# A minibinder against a kinase's strands and loops

An arginine sits on a target loop, just ahead of a strand rich in isoleucine. It marks our site on 4-(cytidine 5'-diphospho)-2-C-methyl-D-erythritol kinase from Paenibacillus darwinianus.

Here is the target: MRVYEKAPAKINLLLDVLHKRNDGFHEVEMIMTMVDLADRLTMEELPRDTIIISSQAGYIPLDEKNLAFQAARLIKDRYDVRKGVYIHLDKHIPVAAGLAGGSSDAAAALRGLNRLWGLNISKEELARLGAELGSDVPFCVTGGTAVARGRGEWLEP

And here is our 90-residue starting binder: QNIFQKLPLSDKQIEKIFELMWALALKPGISDDDFEKVVAIGNNAGGTLLYRAQERGDKKREAEVKAKLEAFQQEVREKALSGDDEEENQ

Predicted starting complex, target first:
């Protein structure tokens, strides 16, 4: 059995600096959104009780430091899954570009393993599991677009 | 960032580790735990060689390492999908 998942990049866009607050900070408005640039994950069940990651990208860890690996380990441990998985990462999202590529890979792994193993985990619970892997993973599980407002930390240079 | 990127190992030393891990991954009777660890070490070693070739702009070396890494990953996948050869049927 083989499952495919898209892992879209996340971007943050500064829409506006709304006003200066009395405390010296600025209220800012940002859009967080998933975009069409994406990694693609293929997941295949293994008869061996192992997690194997492969990729043509030499710049990412392909061991327990990879967030997709960690997602698989988390699902196996939390839901007592004794089956293994082979995960191929077709990397397109640049590393260290603020695009949350690793977090999106982890989210895709959570979604894909949920389907591969028929675990019927809700999207809300997948997002909660994602929070254990990284702060961006819950948004990547949910996807879509969100507006965030808050204090700007960018004071006059 | 994997351990090979943090250690002051030469390309020659990393390549020897890569080839050793390749041989170990394919040994009959390797346990699931050892297989997973050996494959991860092999992938990280091969990936580091690829990354270093890319950083240097060495296109010939990059192509050579990429082909070896792909071959390793393909052989690992084939073994992983076939299951443990030590499964008892008798």
């Amino acid at each position: 059995m083989r499952v495919y998942e898209k892992a879209p990049a996340k971007i943050n866009l500064l829409l506006d600096v709304l006003h200066k607050r009395n405390d010296g900070f600025h209220e800012v408005e940002m859009i967080m959104t998933m975009v069409d640039l994406a990694d693609r994950l293929t997941m295949e069940e293994l008869p061996r009780d192992t997690i194997i990651i492969s990729s043509q990208a030499g710049y990412i860890p392909l061991d327990e430091k990879n967030l997709a690996f960690q997602a698989a380990r988390l699902i196996k441990d939390r839901y007592d899954v004794r089956k293994g998985v082979y995960i191929h990462l077709d990397k397109h999202i640049p590393v260290a570009a603020g695009l949350a590529g690793g977090s999106s890979d982890a989210a895709a792994a959570l979604r894909g393993l949920n389907r591969l193993w028929g675990l019927n985990i809700s999207k809300e619970e997948l997002a909660r599991l994602g929070a254990e892997l990284g702060s961006d993973v819950p948004f990547c599980v949910t996807g879509g677009t969100a507006v965030a407002r808050g204090r700007g930390e960018w004071l006059e240079p | 960032q994997n351990i090979f990127q943090k250690l002051p190992l030469s390309d020659k030393q990393i390549e020897k580790i890569f080839e050793l891990m390749w041989a170990l991954a394919l040994k009959p009777g390797i346990s699931d735990d050892d297989f997973e660890k050996v494959v991860a070490i092999g992938n990280n070693a091969g990936g580091t060689l690829l990354y270093r070739a890319q950083e240097r702009g060495d296109k010939k070396r990059e192509a050579e390492v990429k082909a070896k890494l792909e071959a390793f990953q393909q052989e690992v996948r084939e073994k992983a999908l076939s299951g443990d050869d030590e499964e008892e049927n008798q």

Every structure and outcome you will meet is computed, and none has been tested experimentally. Each round modifies the reference, the best design so far, and is compared with it. Residues belong to the binder unless I assign them to the target.

## The rim and the central strand

We begin with I3->F + L26->K, in the opening loop and helix 1, where neither original residue touches the target steadily. The pair appears detrimental to predicted binding. The variant cannot be placed confidently, and the contacts don't explain why.

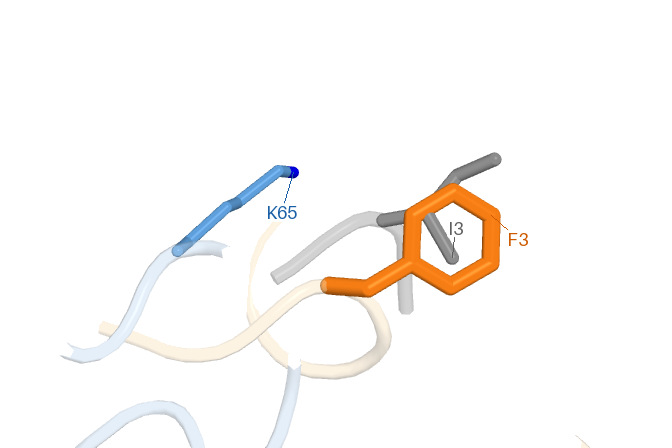
I3->F near target K65, with the old side chain gray, the new one orange and the target blue. These views use one predicted model apiece and draw its polar contacts as dashes; the text follows the consensus of the predictions, so the two can differ.

Next comes Q1->A + Q73->A. Q1 grazes target P61 and K65, while Q73, in helix 3, rests on target S54 and hydrogen-bonds to the backbone of target S55. This binder is predicted to bind more weakly than the reference, and its position is uncertain. Alanine cannot make that bond, which may matter, though neither substitution is isolated.

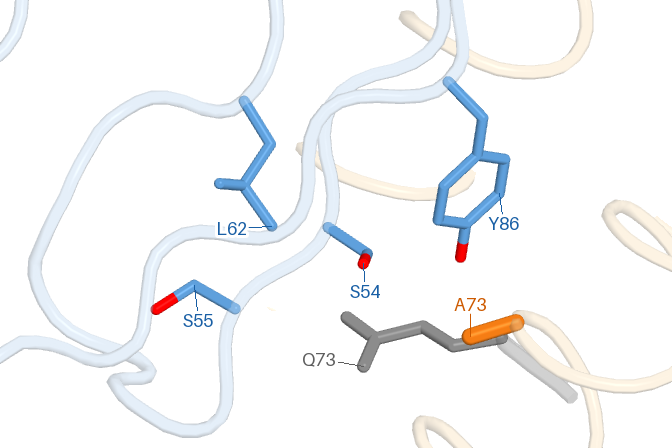
Q73->A beside target S54, S55, L62 and Y86.

## The salt bridges

Now take D32->Q, in helix 2. D32 lies against target R48 and T50, forming a salt bridge with that arginine and a hydrogen bond to the backbone of target D49. Binding-wise, the variant is predicted to be impaired. No reliable pose emerges; glutamine is longer and neutral, so it probably cannot reproduce this pairing.

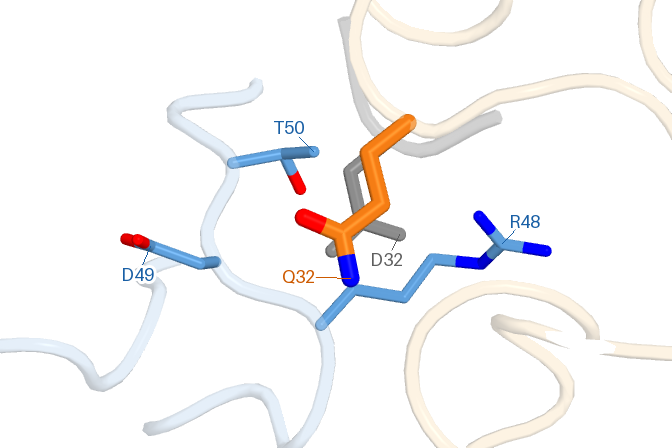
D32->Q beside target R48, D49 and T50.

Consider E36->R + A80->S. E36, in helix 2, touches target T50, I51 and F69, bonds to the backbone of target I51 and pairs with target R73. A80, in helix 3, meets target L46. The combination looks harmful to modelled binding. Its placement is unresolved; arginine facing arginine suggests repulsion, but polar serine beside leucine could also contribute.

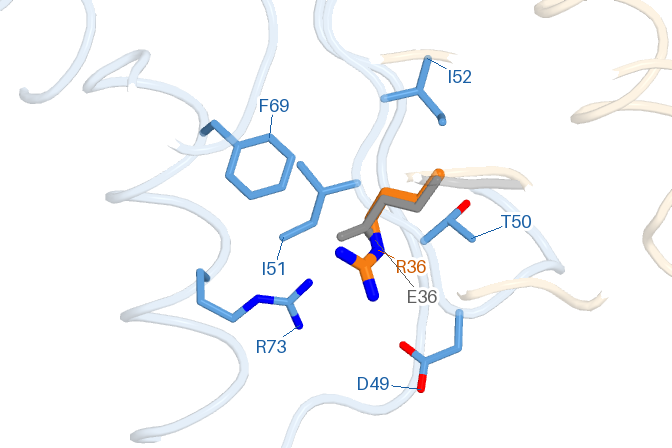
E36->R, laid onto the reference's pose, near target T50, I51, F69 and R73.

In L50->E + R77->M, helix 2's L50 only brushes target Q56 and G58. Helix 3's R77 bridges to target E44 and leans on target Y86, close to the like-charged target R2. We get weaker predicted binding than the reference, without a trustworthy pose. Losing the bridge is one plausible cause, and the added acid another.

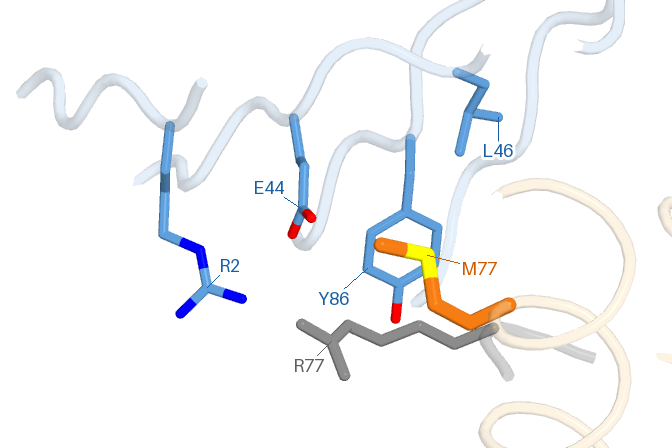
R77->M among target R2, E44, L46 and Y86.

S31->D + R77->D reverses that same arginine's charge and changes a loop serine that skims target R48. For binding, the variant is computed to be impaired, and its docking is uncertain. Each acid has a target arginine nearby, but repulsion between D77 and target E44 may outweigh any attraction.

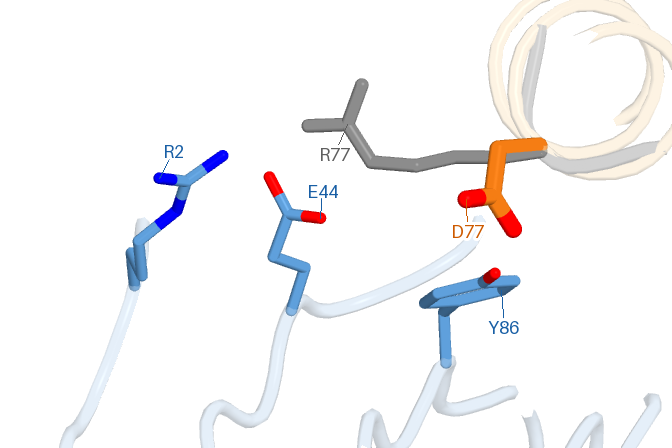
R77->D, laid onto the reference's pose, near target R2, E44 and Y86.

E36->R + R77->F replaces the salt-bridge partners of target R73 and E44 together. This appears detrimental in the prediction, which settles on no clear arrangement. An aromatic ring near target Y86 presumably cannot offset the disrupted charge pairs.

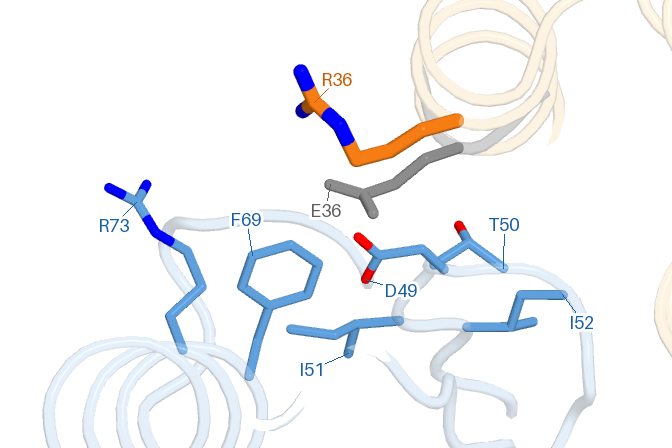
E36->R near target T50, I51, F69 and R73.

## The strand faces

V39->A trims a helix 2 side chain resting on target I52. This binder is predicted to bind more strongly, and it replaces the starting design as the reference. Alanine still meets target I52, while binder N44 stops packing against target D63 but keeps its hydrogen bond there. Perhaps the smaller side chain lets the helix settle more comfortably.

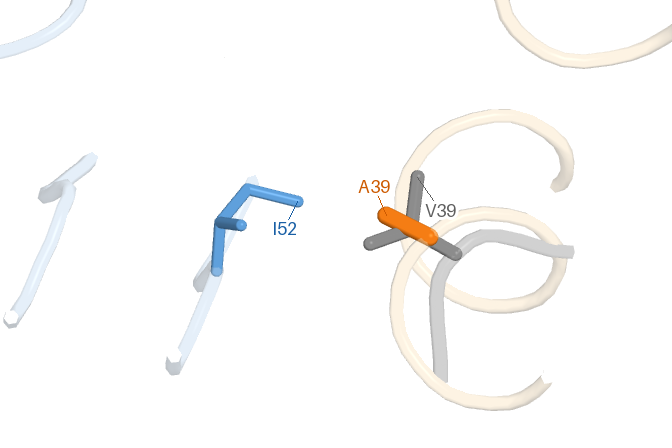
V39->A beside target I52.

With A39 carried forward, we try R77->E + G83->Y. R77 pairs with target E44, and G83, in the tail loop, lightly touches target P47 and R48. Binding-wise, the variant is predicted to be severely impaired, with no dependable pose. Glutamate may repel target E44, or tyrosine may crowd the loop.

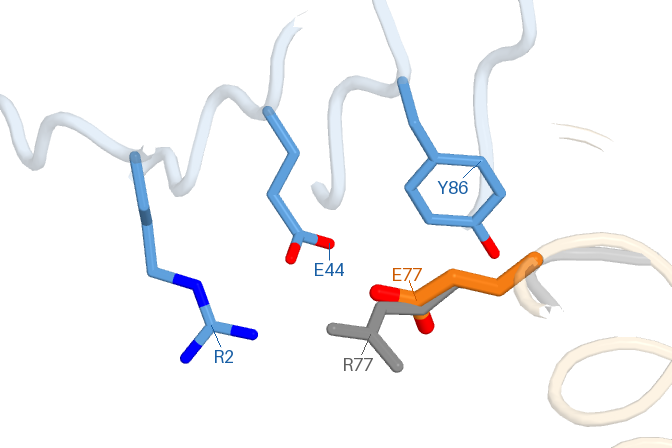
R77->E, laid onto the reference's pose, near target R2, E44 and Y86.

## The loop around target Y59

Now N2->F + N44->V. N2 grazes target G58, I60 and P61. N44, in helix 2, lies against target L62 and hydrogen-bonds to its backbone and to target D63. The pair appears detrimental to computed binding. The geometry is uncertain, but valine cannot supply those side-chain bonds, a possible contributor.

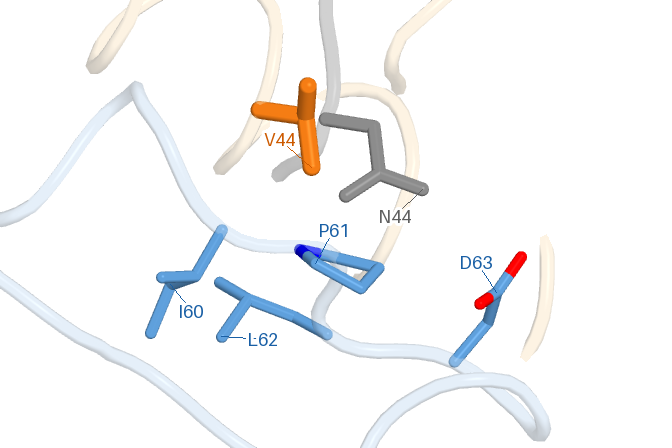
N44->V beside target I60, P61, L62 and D63.

N44->L + L69->R replaces the same hydrogen-bonding asparagine, along with a helix 3 leucine that just reaches target S55. This binder is expected to bind far more weakly than the reference, and cannot be positioned reliably. Again position 44 loses its polar group, though the new arginine could share the blame.

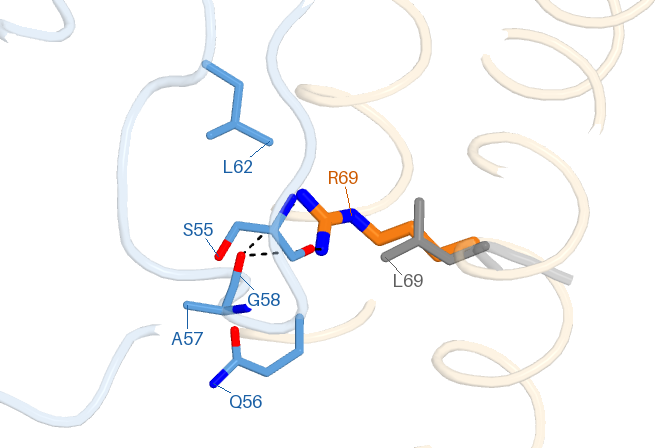
L69->R near target S55, Q56, A57, G58 and L62.

In the opening loop we make Q1->M + Q5->L. Q1 brushes target Y59 and P61, and Q5 brushes target G58 and Y59. Predicted binding is improved, so both substitutions join the reference. M1 remains peripheral, but L5 now rests on target Y59, and N2 gains hydrogen bonds to the backbone of target G58 and Y59. Leucine against the aromatic ring may steady this loop, although its effect is not isolated.

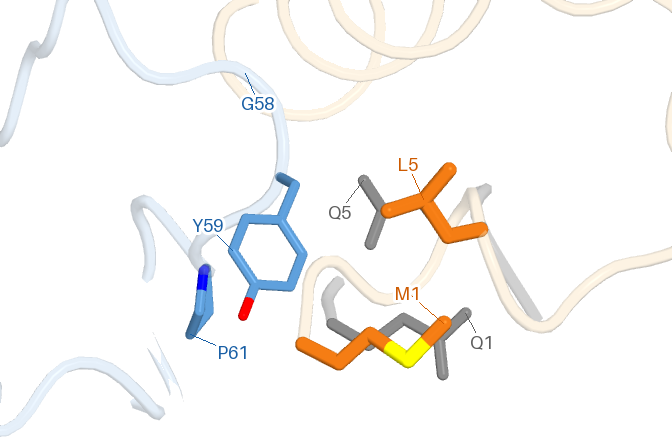
Q1->M + Q5->L beside target G58, Y59 and P61.

G47->Y puts a ring on helix 2 where glycine scarcely touches target G58. It appears strongly detrimental to modelled binding. No convincing pose remains, and I would infer that there is too little room for tyrosine.

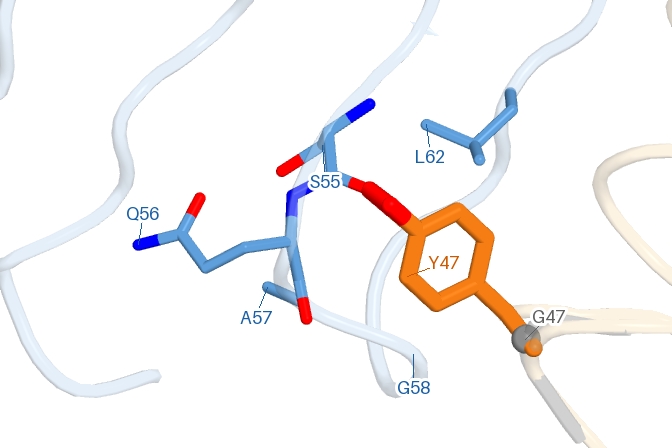
G47->Y near target S55, Q56, A57, G58 and L62.

## Along helices 2 and 3

D32->T revisits the aspartate that nestles against target R48, D49 and T50, with its salt bridge and backbone hydrogen bond. This binder is predicted to bind far more weakly than the reference. Threonine only skims those residues, and a new hydrogen bond from E36 to target T50 does not compensate. Glutamine and threonine both remove the charge, suggesting that the carboxylate matters.

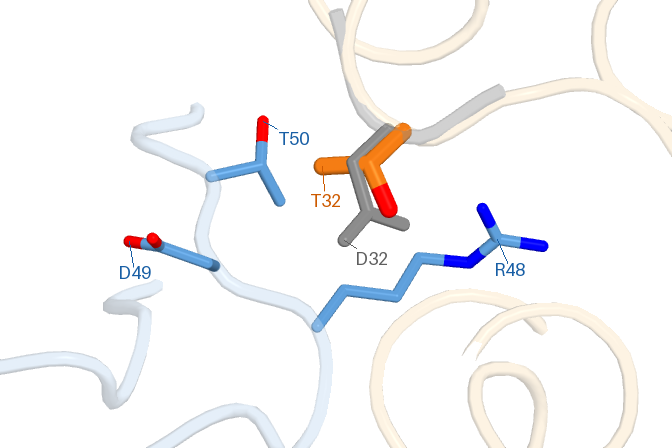
D32->T beside target R48, D49 and T50.

N43->Y changes a helix 2 residue that bonds to the backbone of target I53 and touches target L62. Binding-wise, the variant is computed to be greatly impaired. Its placement is doubtful; tyrosine probably both loses the amide's bond and crowds the strand.

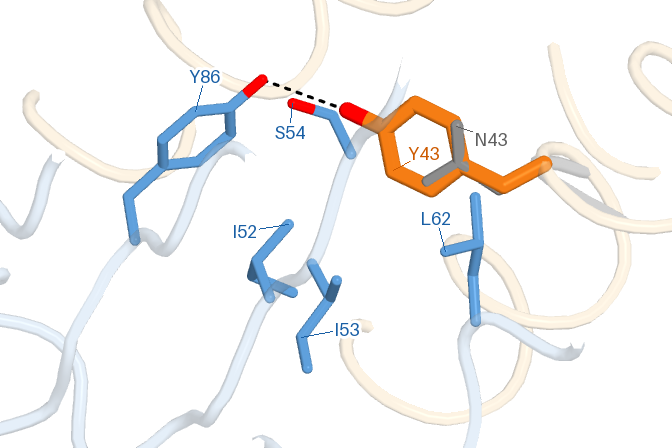
N43->Y near target I52, I53, S54, L62 and Y86.

V65->A + Q74->E alters helix 3 residues with no lasting target contact. The pair appears beneficial to predicted binding and is carried forward. Neither new residue touches the target steadily either, so the contacts leave this gain unexplained.

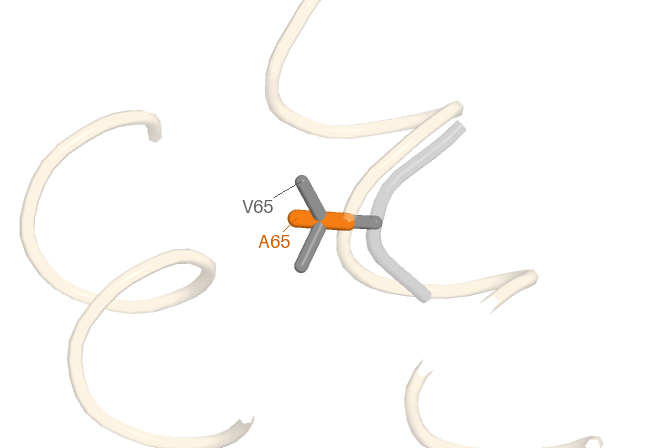
V65->A, with no target residue close enough to draw.

## The whole interface

Our best design carries Q1->M + Q5->L + V39->A + V65->A + Q74->E. It is predicted to bind far better than the start, with a confidently modelled interface.

Here is its sequence: MNIFLKLPLSDKQIEKIFELMWALALKPGISDDDFEKVAAIGNNAGGTLLYRAQERGDKKREAEAKAKLEAFQEEVREKALSGDDEEENQ

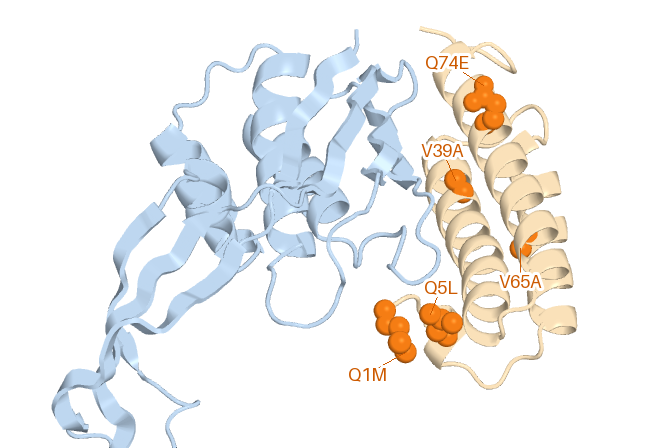
The final complex, with the target pale blue, the binder pale orange and side chains that differ from the start as orange spheres.

So what does this target want? Along helix 2, the predictions favor aspartate at 32 for target R48, small alanine at 39 against target I52, glycine over a bulky ring at 47, and asparagine at 43 for the backbone of target I53. Single substitutions support each of these.

Paired substitutions point more tentatively to glutamate at 36 for target R73, arginine at 77 for target E44, hydrogen-bonding amides at 44 and 73, and leucine at 5 on target Y59. F35 against target R48 and I52, and A80 and L81 against target L46, add modelled nonpolar packing.

The predictions favor keeping the charge pairs intact, and disfavor neutralizing or reversing them, swapping the bonding amides for hydrophobic groups, or putting large rings at 43 and 47.